User: Which surface does this 79-residue minibinder cover on its target, a winged helix-turn-helix transcriptional regulator from Bacillota?

Target: MVSVKSFKESYGWGRVVAVVEHELLAKQLKALADAKRLQIIRLLGRRSICVCELESLVELTQPAVSHHLKILKEAGLVTDTRQGRWIFYSLNEDTYAEMLNALTVLPSTDGAERIMDNEFDFCLTCKQNKHSKD

Starting binder: SPLRARARRLKREVVRRLRRHGLDEDADYVEDNFNEAMDIIDLLADDDDDDAAAAIIYILRVLIEPLESTLDFVDELDQ

Here is the predicted structure of the unmutated complex.
């Protein structure tokens, strides 16, 4: 019986996990790379807001607000709920917190030893490639 | 997409055989990671640009390698 840790390490699933996490984070960061979408996120952090109210608060036309909301929703950062004839948008707080955590730990060594990059004055990859096939 | 169909076929075979050997935690691990990758692929498919298409192909290729390696492991269990 192979443990989950041994299975993960032996068969390359750690790389899959990292790649998937990086692609999700990139999509989320692209969705936040807009001043109006940051303003919408700030507003939704306080309460759920319907589309018509968002139009007034961010001073955009309805098609422009709907476009921004679509980008945020496709990144999983907001959710919508129909209440009668209105559609309310809310911050997806769990997804937002997971994104912040992913950003926080992104440069972490996570137990891996840091390579001493000031020990050499050359590119380790390029040096190895020049000498590996002699 | 032929690459997605291949990944899905590999996942089904790997999960089924792991469960047949009583390795349910390993099967759950494979299925959860595969489903997370597919969820991200679905999010990327909503984008209509070349970067999203390239990312989808990259994820599928990275996913197929551990699926094939896990299938080799299960083949060893049958022996």
């Amino acid at each position: 019986m192979v443990s989950v840790k041994s299975f993960k390490e032996s068969y390359g699933w750690g790389r899959v996990v990292a790649v998937v996490e990086h692609e999700l984070l990139a999509k989320q960061l692209k969705a936040l790379a807009d001043a109006k979408r940051l303003q919408i996120i700030r507003l939704l952090g306080r309460r759920s807001i319907c589309v018509c109210e968002l139009e007034s608060l961010v001073e955009l036309t309805q098609p422009a607000v709907s476009h921004h909301l679509k980008i945020l929703k496709e990144a999983g950062l907001v959710t919508d709920t129909r209440q009668g004839r209105w559609i309310f948008y809310s911050l997806n707080e769990d997804t937002y917190a997971e994104m912040l955590n992913a950003l926080t730990v992104l440069p972490s060594t996570d137990g891996a030893e840091r390579i001493m990059d000031n020990e050499f004055d050359f590119c380790l990859t390029c040096k190895q490639n020049k000498h590996s096939k002699d | 997409s032929p690459l997605r169909a291949r990944a899905r076929r590999l996942k089904r075979e790997v999960v089924r055989r792991l469960r047949r050997h009583g390795l349910d935690e390993d099967a759950d691990y494979v299925e959860d990671n595969f489903n997370e990758a597919m969820d991200i692929i679905d999010l990327l498919a909503d984008d209509d640009d070349d970067d999203a298409a390239a990312a989808i192909i990259y994820i599928l290729r990275v996913l197929i390698e551990p699926l094939e390696s896990t299938l080799d492991f299960v083949d060893e269990l049958d022996q």

Expert: Mainly a helical stretch near the target's N-terminus, running from the aromatic Phe7, Tyr11 and Trp13 past Val16, Val19, Val20 and Leu24 to Lys27. The binder meets it with its second and third helices. All structures and outcomes here are predicted, and none comes from measurement.

User: Each trial mutates the parent sequence, meaning the best binder so far. Might Val62→Glu be expected to bind more poorly?

Expert: No; binding should be similar. In helix 3, glutamate keeps valine's contacts with target Arg15, Val16 and Val19 and adds a salt bridge to Arg15. Elsewhere, binder Ile59 reaches target Val20 while binder Leu43 loses target Lys27. With no net gain, valine stays.

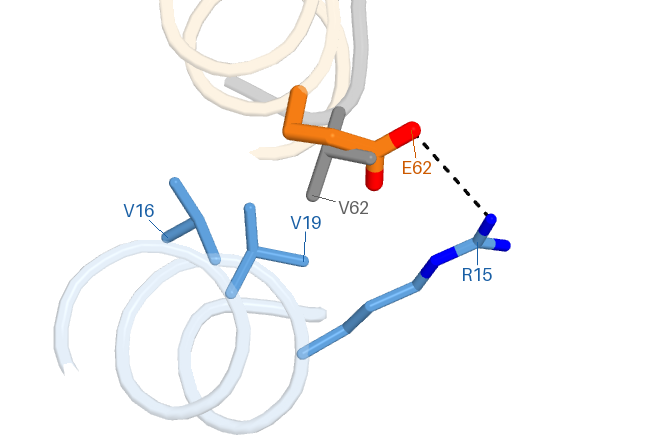
Val62→Glu beside target Arg15, Val16 and Val19, with the old side chain gray, the new one orange and target residues blue. Dashes in these pictures mark polar contacts in a single prediction; the text goes by what most predictions agree on, which may be fewer bonds.

User: Would Val30→Asp bind better or worse than the parent sequence?

Expert: Worse, by prediction. This helix 2 valine rests against target Phe7 and Trp13, and the variant has no reliable bound structure. Burying a carboxylate against those rings is probably costly.

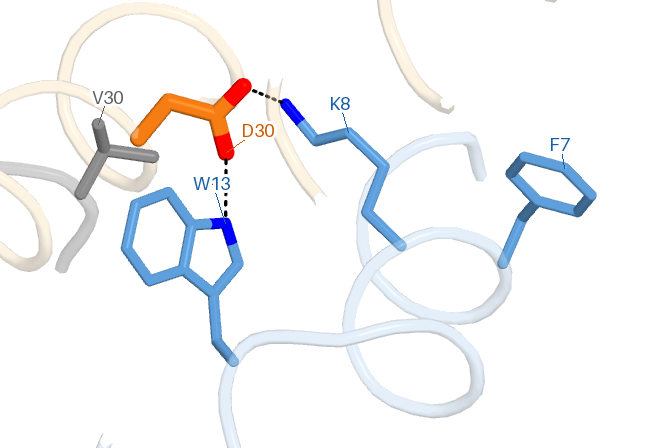
Val30→Asp with target Phe7, Lys8 and Trp13.

User: Is binding impaired by Ile59→His?

Expert: Yes, it is predicted to be. Ile59, in helix 3, lies against target Glu23. Histidine might seem a suitable partner for an acid, but the variant's placement is uncertain. Isoleucine may fit better along the glutamate's nonpolar stem.

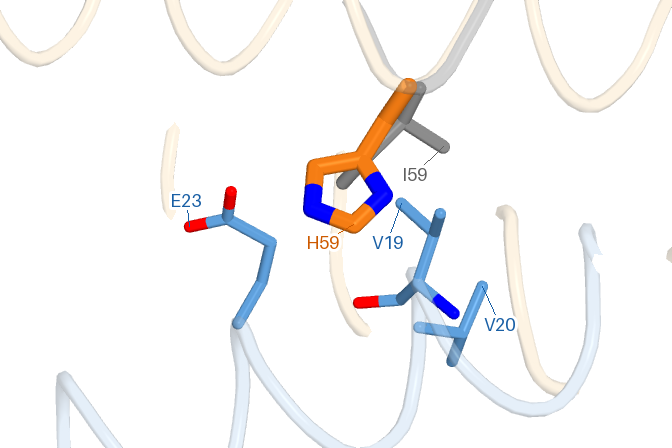
Ile59→His, overlaid on the parent's pose, with target Val19, Val20 and Glu23.

User: Might Glu36→Gln weaken binding?

Expert: No; predicted binding is similar. Either side chain only grazes target Val20 from helix 2, so its charge seems to matter little. Binder Leu43 loses its backbone hydrogen bond to target Lys27, and binder Asp46 no longer sits near the like-charged target Glu74. The parent sequence stands.

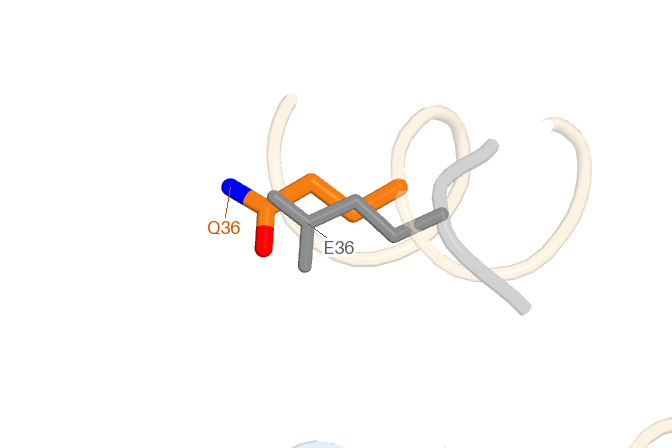
Glu36→Gln, with no target residue close enough to draw.

User: Would Val62→Ala + Phe73→Leu bind better or worse?

Expert: Neither; it should be about the same. In helix 3, Ala62 keeps target Val19 but loses Arg15 and Val16, while Leu73 keeps target Phe7 and Tyr11 but loses Val2. These contacts appear dispensable, though the pair is not adopted.

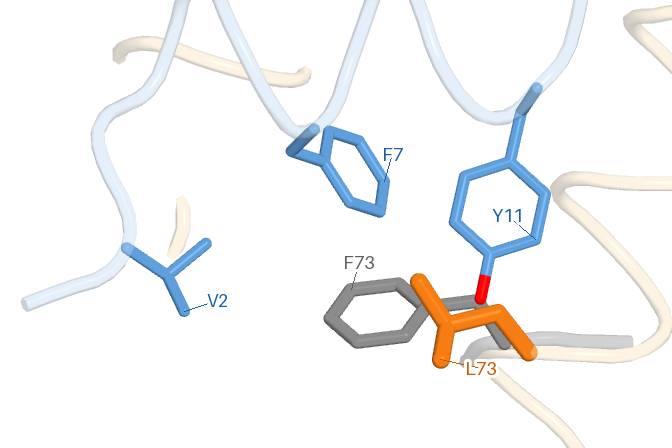
Phe73→Leu with target Val2, Phe7 and Tyr11.

User: Does Tyr29→Ser impair binding?

Expert: Yes, according to the prediction. From helix 2, tyrosine spreads across target Phe7, Lys8 and Trp13. Serine is probably too small to cover that surface, and no dependable complex emerges.

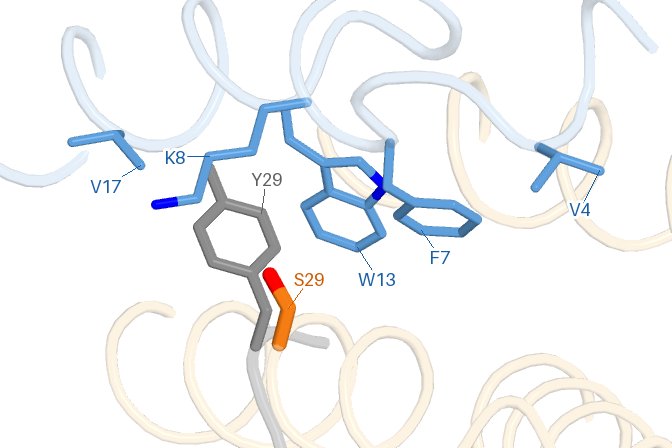
Tyr29→Ser with target Val4, Phe7, Lys8, Trp13 and Val17.

User: Might Leu18→Phe bind more poorly?

Expert: Yes, poorer binding is expected. Leu18, in helix 1, has no consistent target contact, and the variant has no clear binding mode, so contacts do not explain this. The larger ring may disturb the binder's own packing.

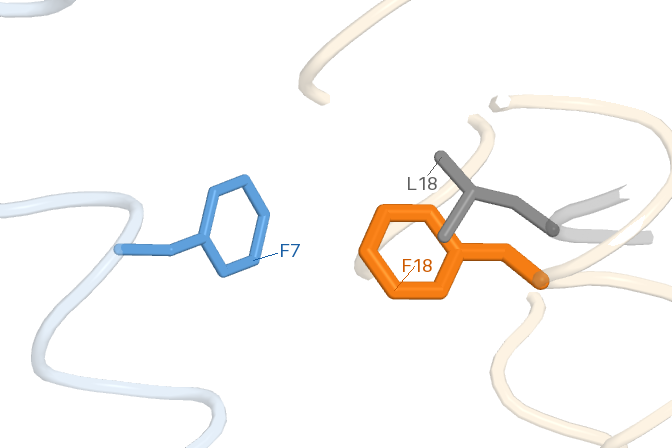
Leu18→Phe with target Phe7.

User: Would Ile40→Trp be better or worse than the parent sequence?

Expert: It is predicted to bind worse. Ile40 sits in helix 2 against target Val20 and Leu24, a natural match of aliphatic side chains. The variant cannot be placed with confidence, perhaps because the indole is too bulky.

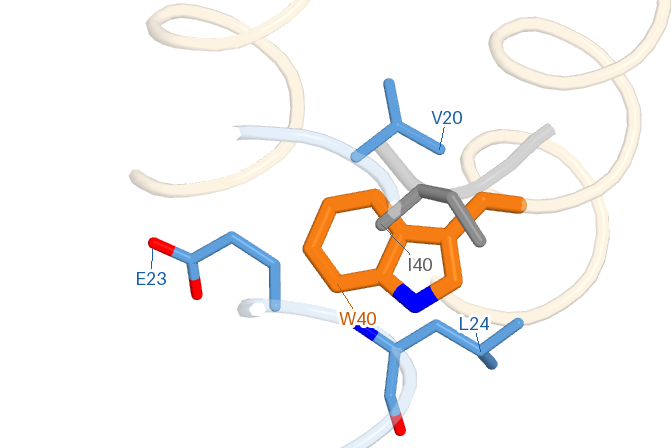
Ile40→Trp with target Val20, Glu23 and Leu24.

User: Is binding impaired by Thr70→Ile?

Expert: Yes, computed binding suffers. Thr70, in helix 3, touches target Phe7 and hydrogen-bonds to Trp13. The variant's contacts are uncertain, but isoleucine has no hydroxyl for that bond, which likely explains the loss.

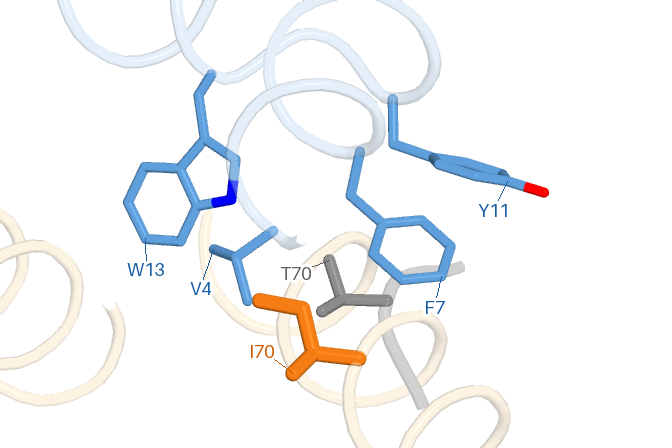
Thr70→Ile with target Val4, Phe7, Tyr11 and Trp13.

User: Might Leu67→Phe be expected to weaken binding?

Expert: Yes, weaker binding is expected. Leu67 leans on target Trp13 from helix 3, and the variant yields no trustworthy arrangement. A rigid ring may not fit where leucine does, even with an aromatic partner.

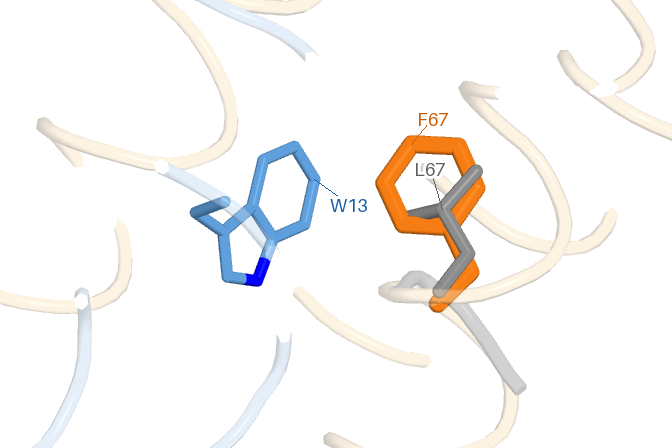
Leu67→Phe with target Trp13.

User: Would Ile40→His bind better or worse?

Expert: Worse, in the model. It puts a polar ring where isoleucine meets target Val20 and Leu24, and the complex is again ill-defined. Together with the tryptophan result, this suggests the site prefers an aliphatic shape.

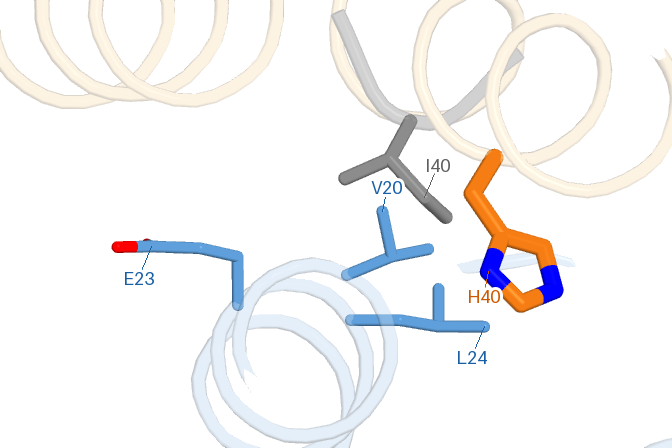
Ile40→His with target Val20, Glu23 and Leu24.

User: Does Val30→Tyr impair binding?

Expert: Yes, and the predicted loss is large. No credible pose replaces the one with valine against target Phe7 and Trp13. Tyrosine could stack with such rings in principle, but here it probably lacks room.

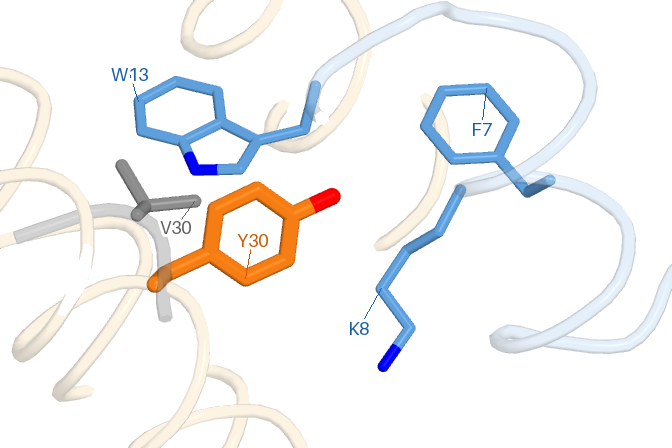
Val30→Tyr with target Phe7, Lys8 and Trp13.

User: Might Val30→Arg bind more poorly?

Expert: Yes, far poorer binding is expected, with the docking unresolved. Arginine brings both length and charge to target Phe7 and Trp13. The aspartate, tyrosine and arginine variants together suggest that this spot needs something small and nonpolar.

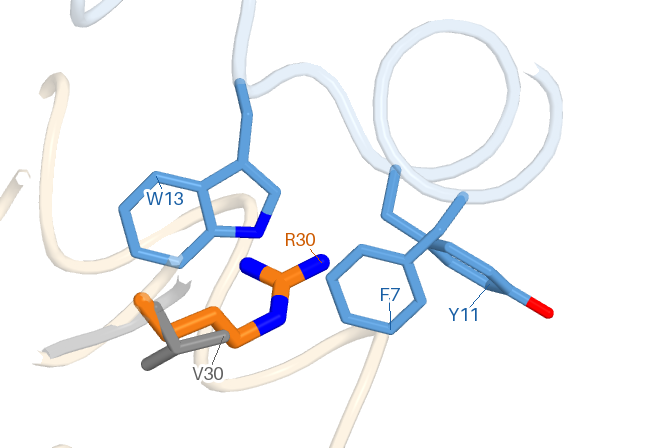
Val30→Arg, overlaid on the parent's pose, with target Phe7, Tyr11 and Trp13.

User: Would Tyr29→Arg bind better or worse than the parent sequence?

Expert: The prediction is worse, with no settled structure for the complex. Arginine would bring positive charge near target Lys8 and, like serine, lacks the aromatic face that seems to suit target Phe7 and Trp13.

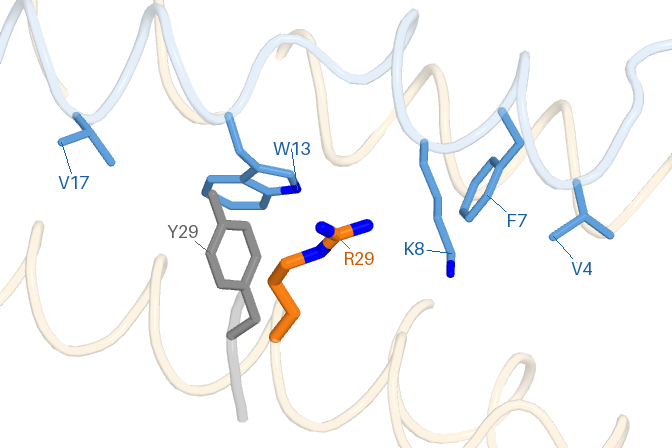
Tyr29→Arg with target Val4, Phe7, Lys8, Trp13 and Val17.

User: Is binding impaired by Leu23→Phe + Asn33→Asp?

Expert: Yes, severely so in the prediction. Leu23, in a loop, only brushes target Met1, while Asn33, in helix 2, touches target Trp13. The variant's position is unclear. A charge beside Trp13 is a plausible cause, but either mutation could be responsible.

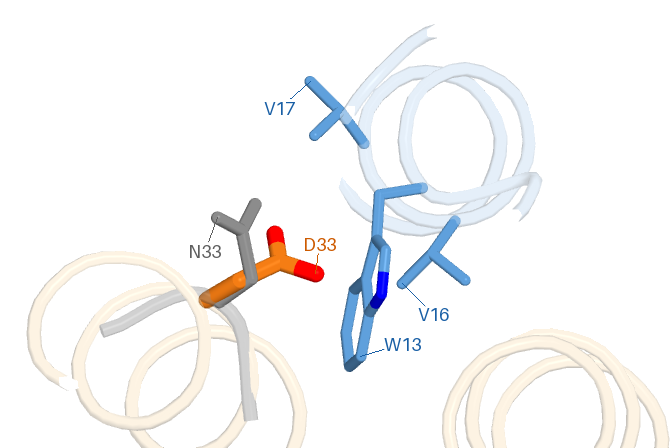
Asn33→Asp, overlaid on the parent's pose, with target Trp13, Val16 and Val17.

User: Might Asn33→Val bind more poorly?

Expert: No; it should bind better. Valine keeps asparagine's contact with target Trp13 and also reaches Val16 and Val17, although binder Val62 loses target Val19. Replacing a polar amide with a hydrocarbon probably suits this greasy patch. The variant becomes the parent sequence.

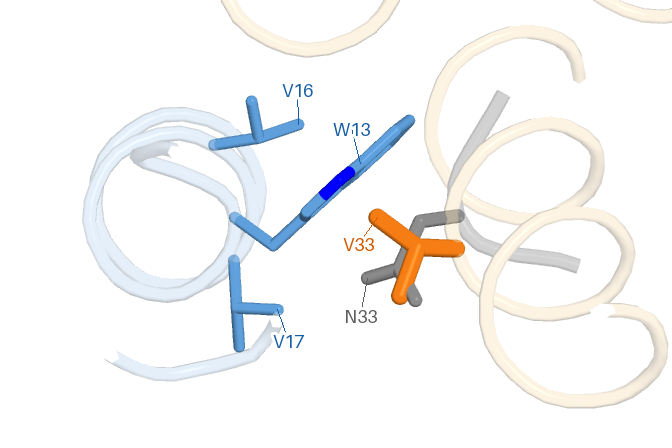
Asn33→Val with target Trp13, Val16 and Val17.

User: Would Pro66→Ala bind better or worse than this new parent?

Expert: Better, as modelled. Proline touches target Gly12, Trp13 and Val16, and alanine keeps only Gly12 and Trp13, so added contact is not the explanation. Alanine restores a backbone NH within helix 3 and may steady it while staying small enough to fit. It is carried forward alongside Val33.

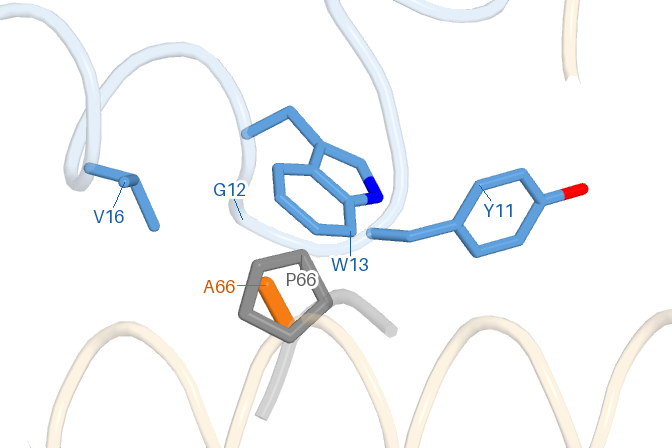
Pro66→Ala with target Tyr11, Gly12, Trp13 and Val16.

User: Does Ile59→Glu + Leu63→Tyr impair binding?

Expert: Yes, a large loss is predicted. In helix 3, Glu59 gains target Val19 but sets its negative charge beside target Glu23. Tyr63 keeps target Val16 and trades Trp13 for Val20. Binder Ala55 and Tyr58 also lose target Glu23 and Val19, respectively. Repulsion and the lost Trp13 contact could both contribute, but this trial cannot separate them.

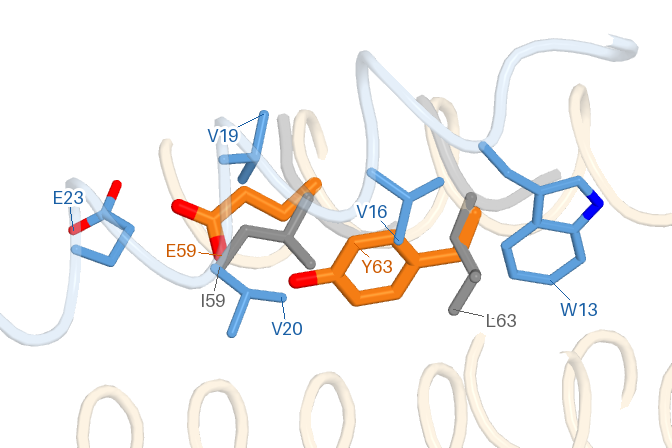
Ile59→Glu + Leu63→Tyr with target Trp13, Val16, Val19, Val20 and Glu23.

User: Might Leu43→Met + Leu44→Phe be expected to bind more poorly?

Expert: No; binding should improve. In helix 2, Leu43 touches target Lys27, whereas Met43 reaches Leu24 and Ala75. Leu44 only skims target Glu23, whereas Phe44 lies against Glu23, Leu24 and Lys27. The pair seems to cover Leu24 and the nonpolar stems of its charged neighbors more fully, though neither mutation can be credited alone. Both are kept.

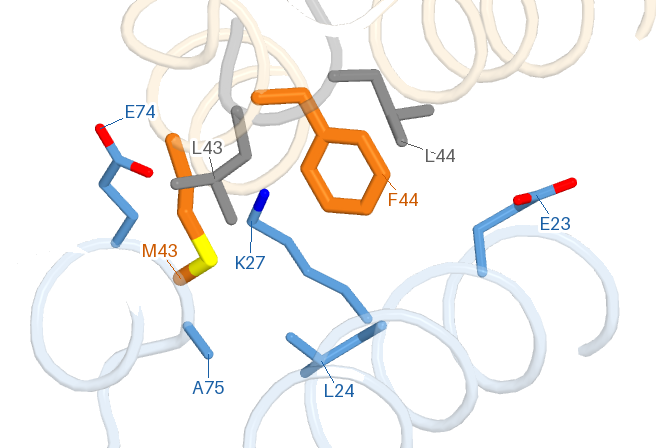
Leu43→Met + Leu44→Phe with target Glu23, Leu24, Lys27, Glu74 and Ala75.

User: Which design is best overall?

Expert: The one carrying Asn33→Val + Leu43→Met + Leu44→Phe + Pro66→Ala. It is predicted to bind far better than the starting design, and its interface is modelled with confidence.

Final binder: SPLRARARRLKREVVRRLRRHGLDEDADYVEDVFNEAMDIIDMFADDDDDDAAAAIIYILRVLIEALESTLDFVDELDQ

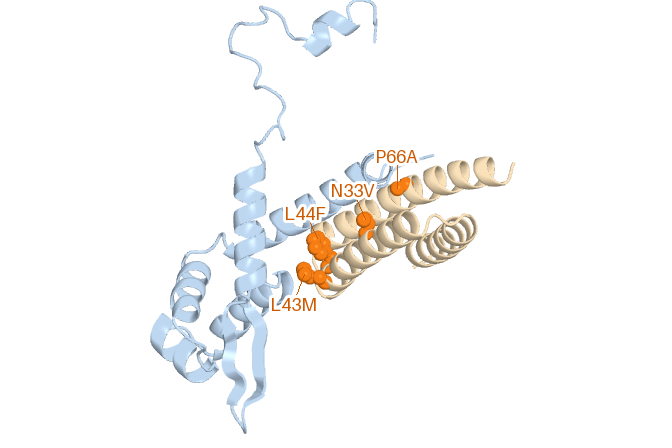
The final complex, with the target pale blue, the binder pale orange and side chains that differ from the start as orange spheres.

User: What does this target want from a binder?

Expert: The predictions favor a close nonpolar fit around target Phe7, Trp13 and Val16. On the binder, that means an aromatic at 29, compact hydrophobic residues at 30 and 33, leucines at 63 and 67, alanine rather than proline at 66, and threonine at 70 to hydrogen-bond with Trp13. Toward target Val20, Glu23 and Leu24, they favor isoleucines at 40 and 59, with Met43 and Phe44 as a pair.

Binder Glu65, Asp47 and Asp51 form modelled salt bridges with target Arg15, Lys27 and Lys30, respectively, but adding one from position 62 brings no predicted gain. Binder positions 36, 62 and 73 appear tolerant. The predictions argue against charge or bulk at 30, losing the ring at 29 or the hydroxyl at 70, and rings at 18, 40, 59 or 67. Less certainly, since those mutations come in pairs, they also discourage acids facing target Trp13 or Glu23.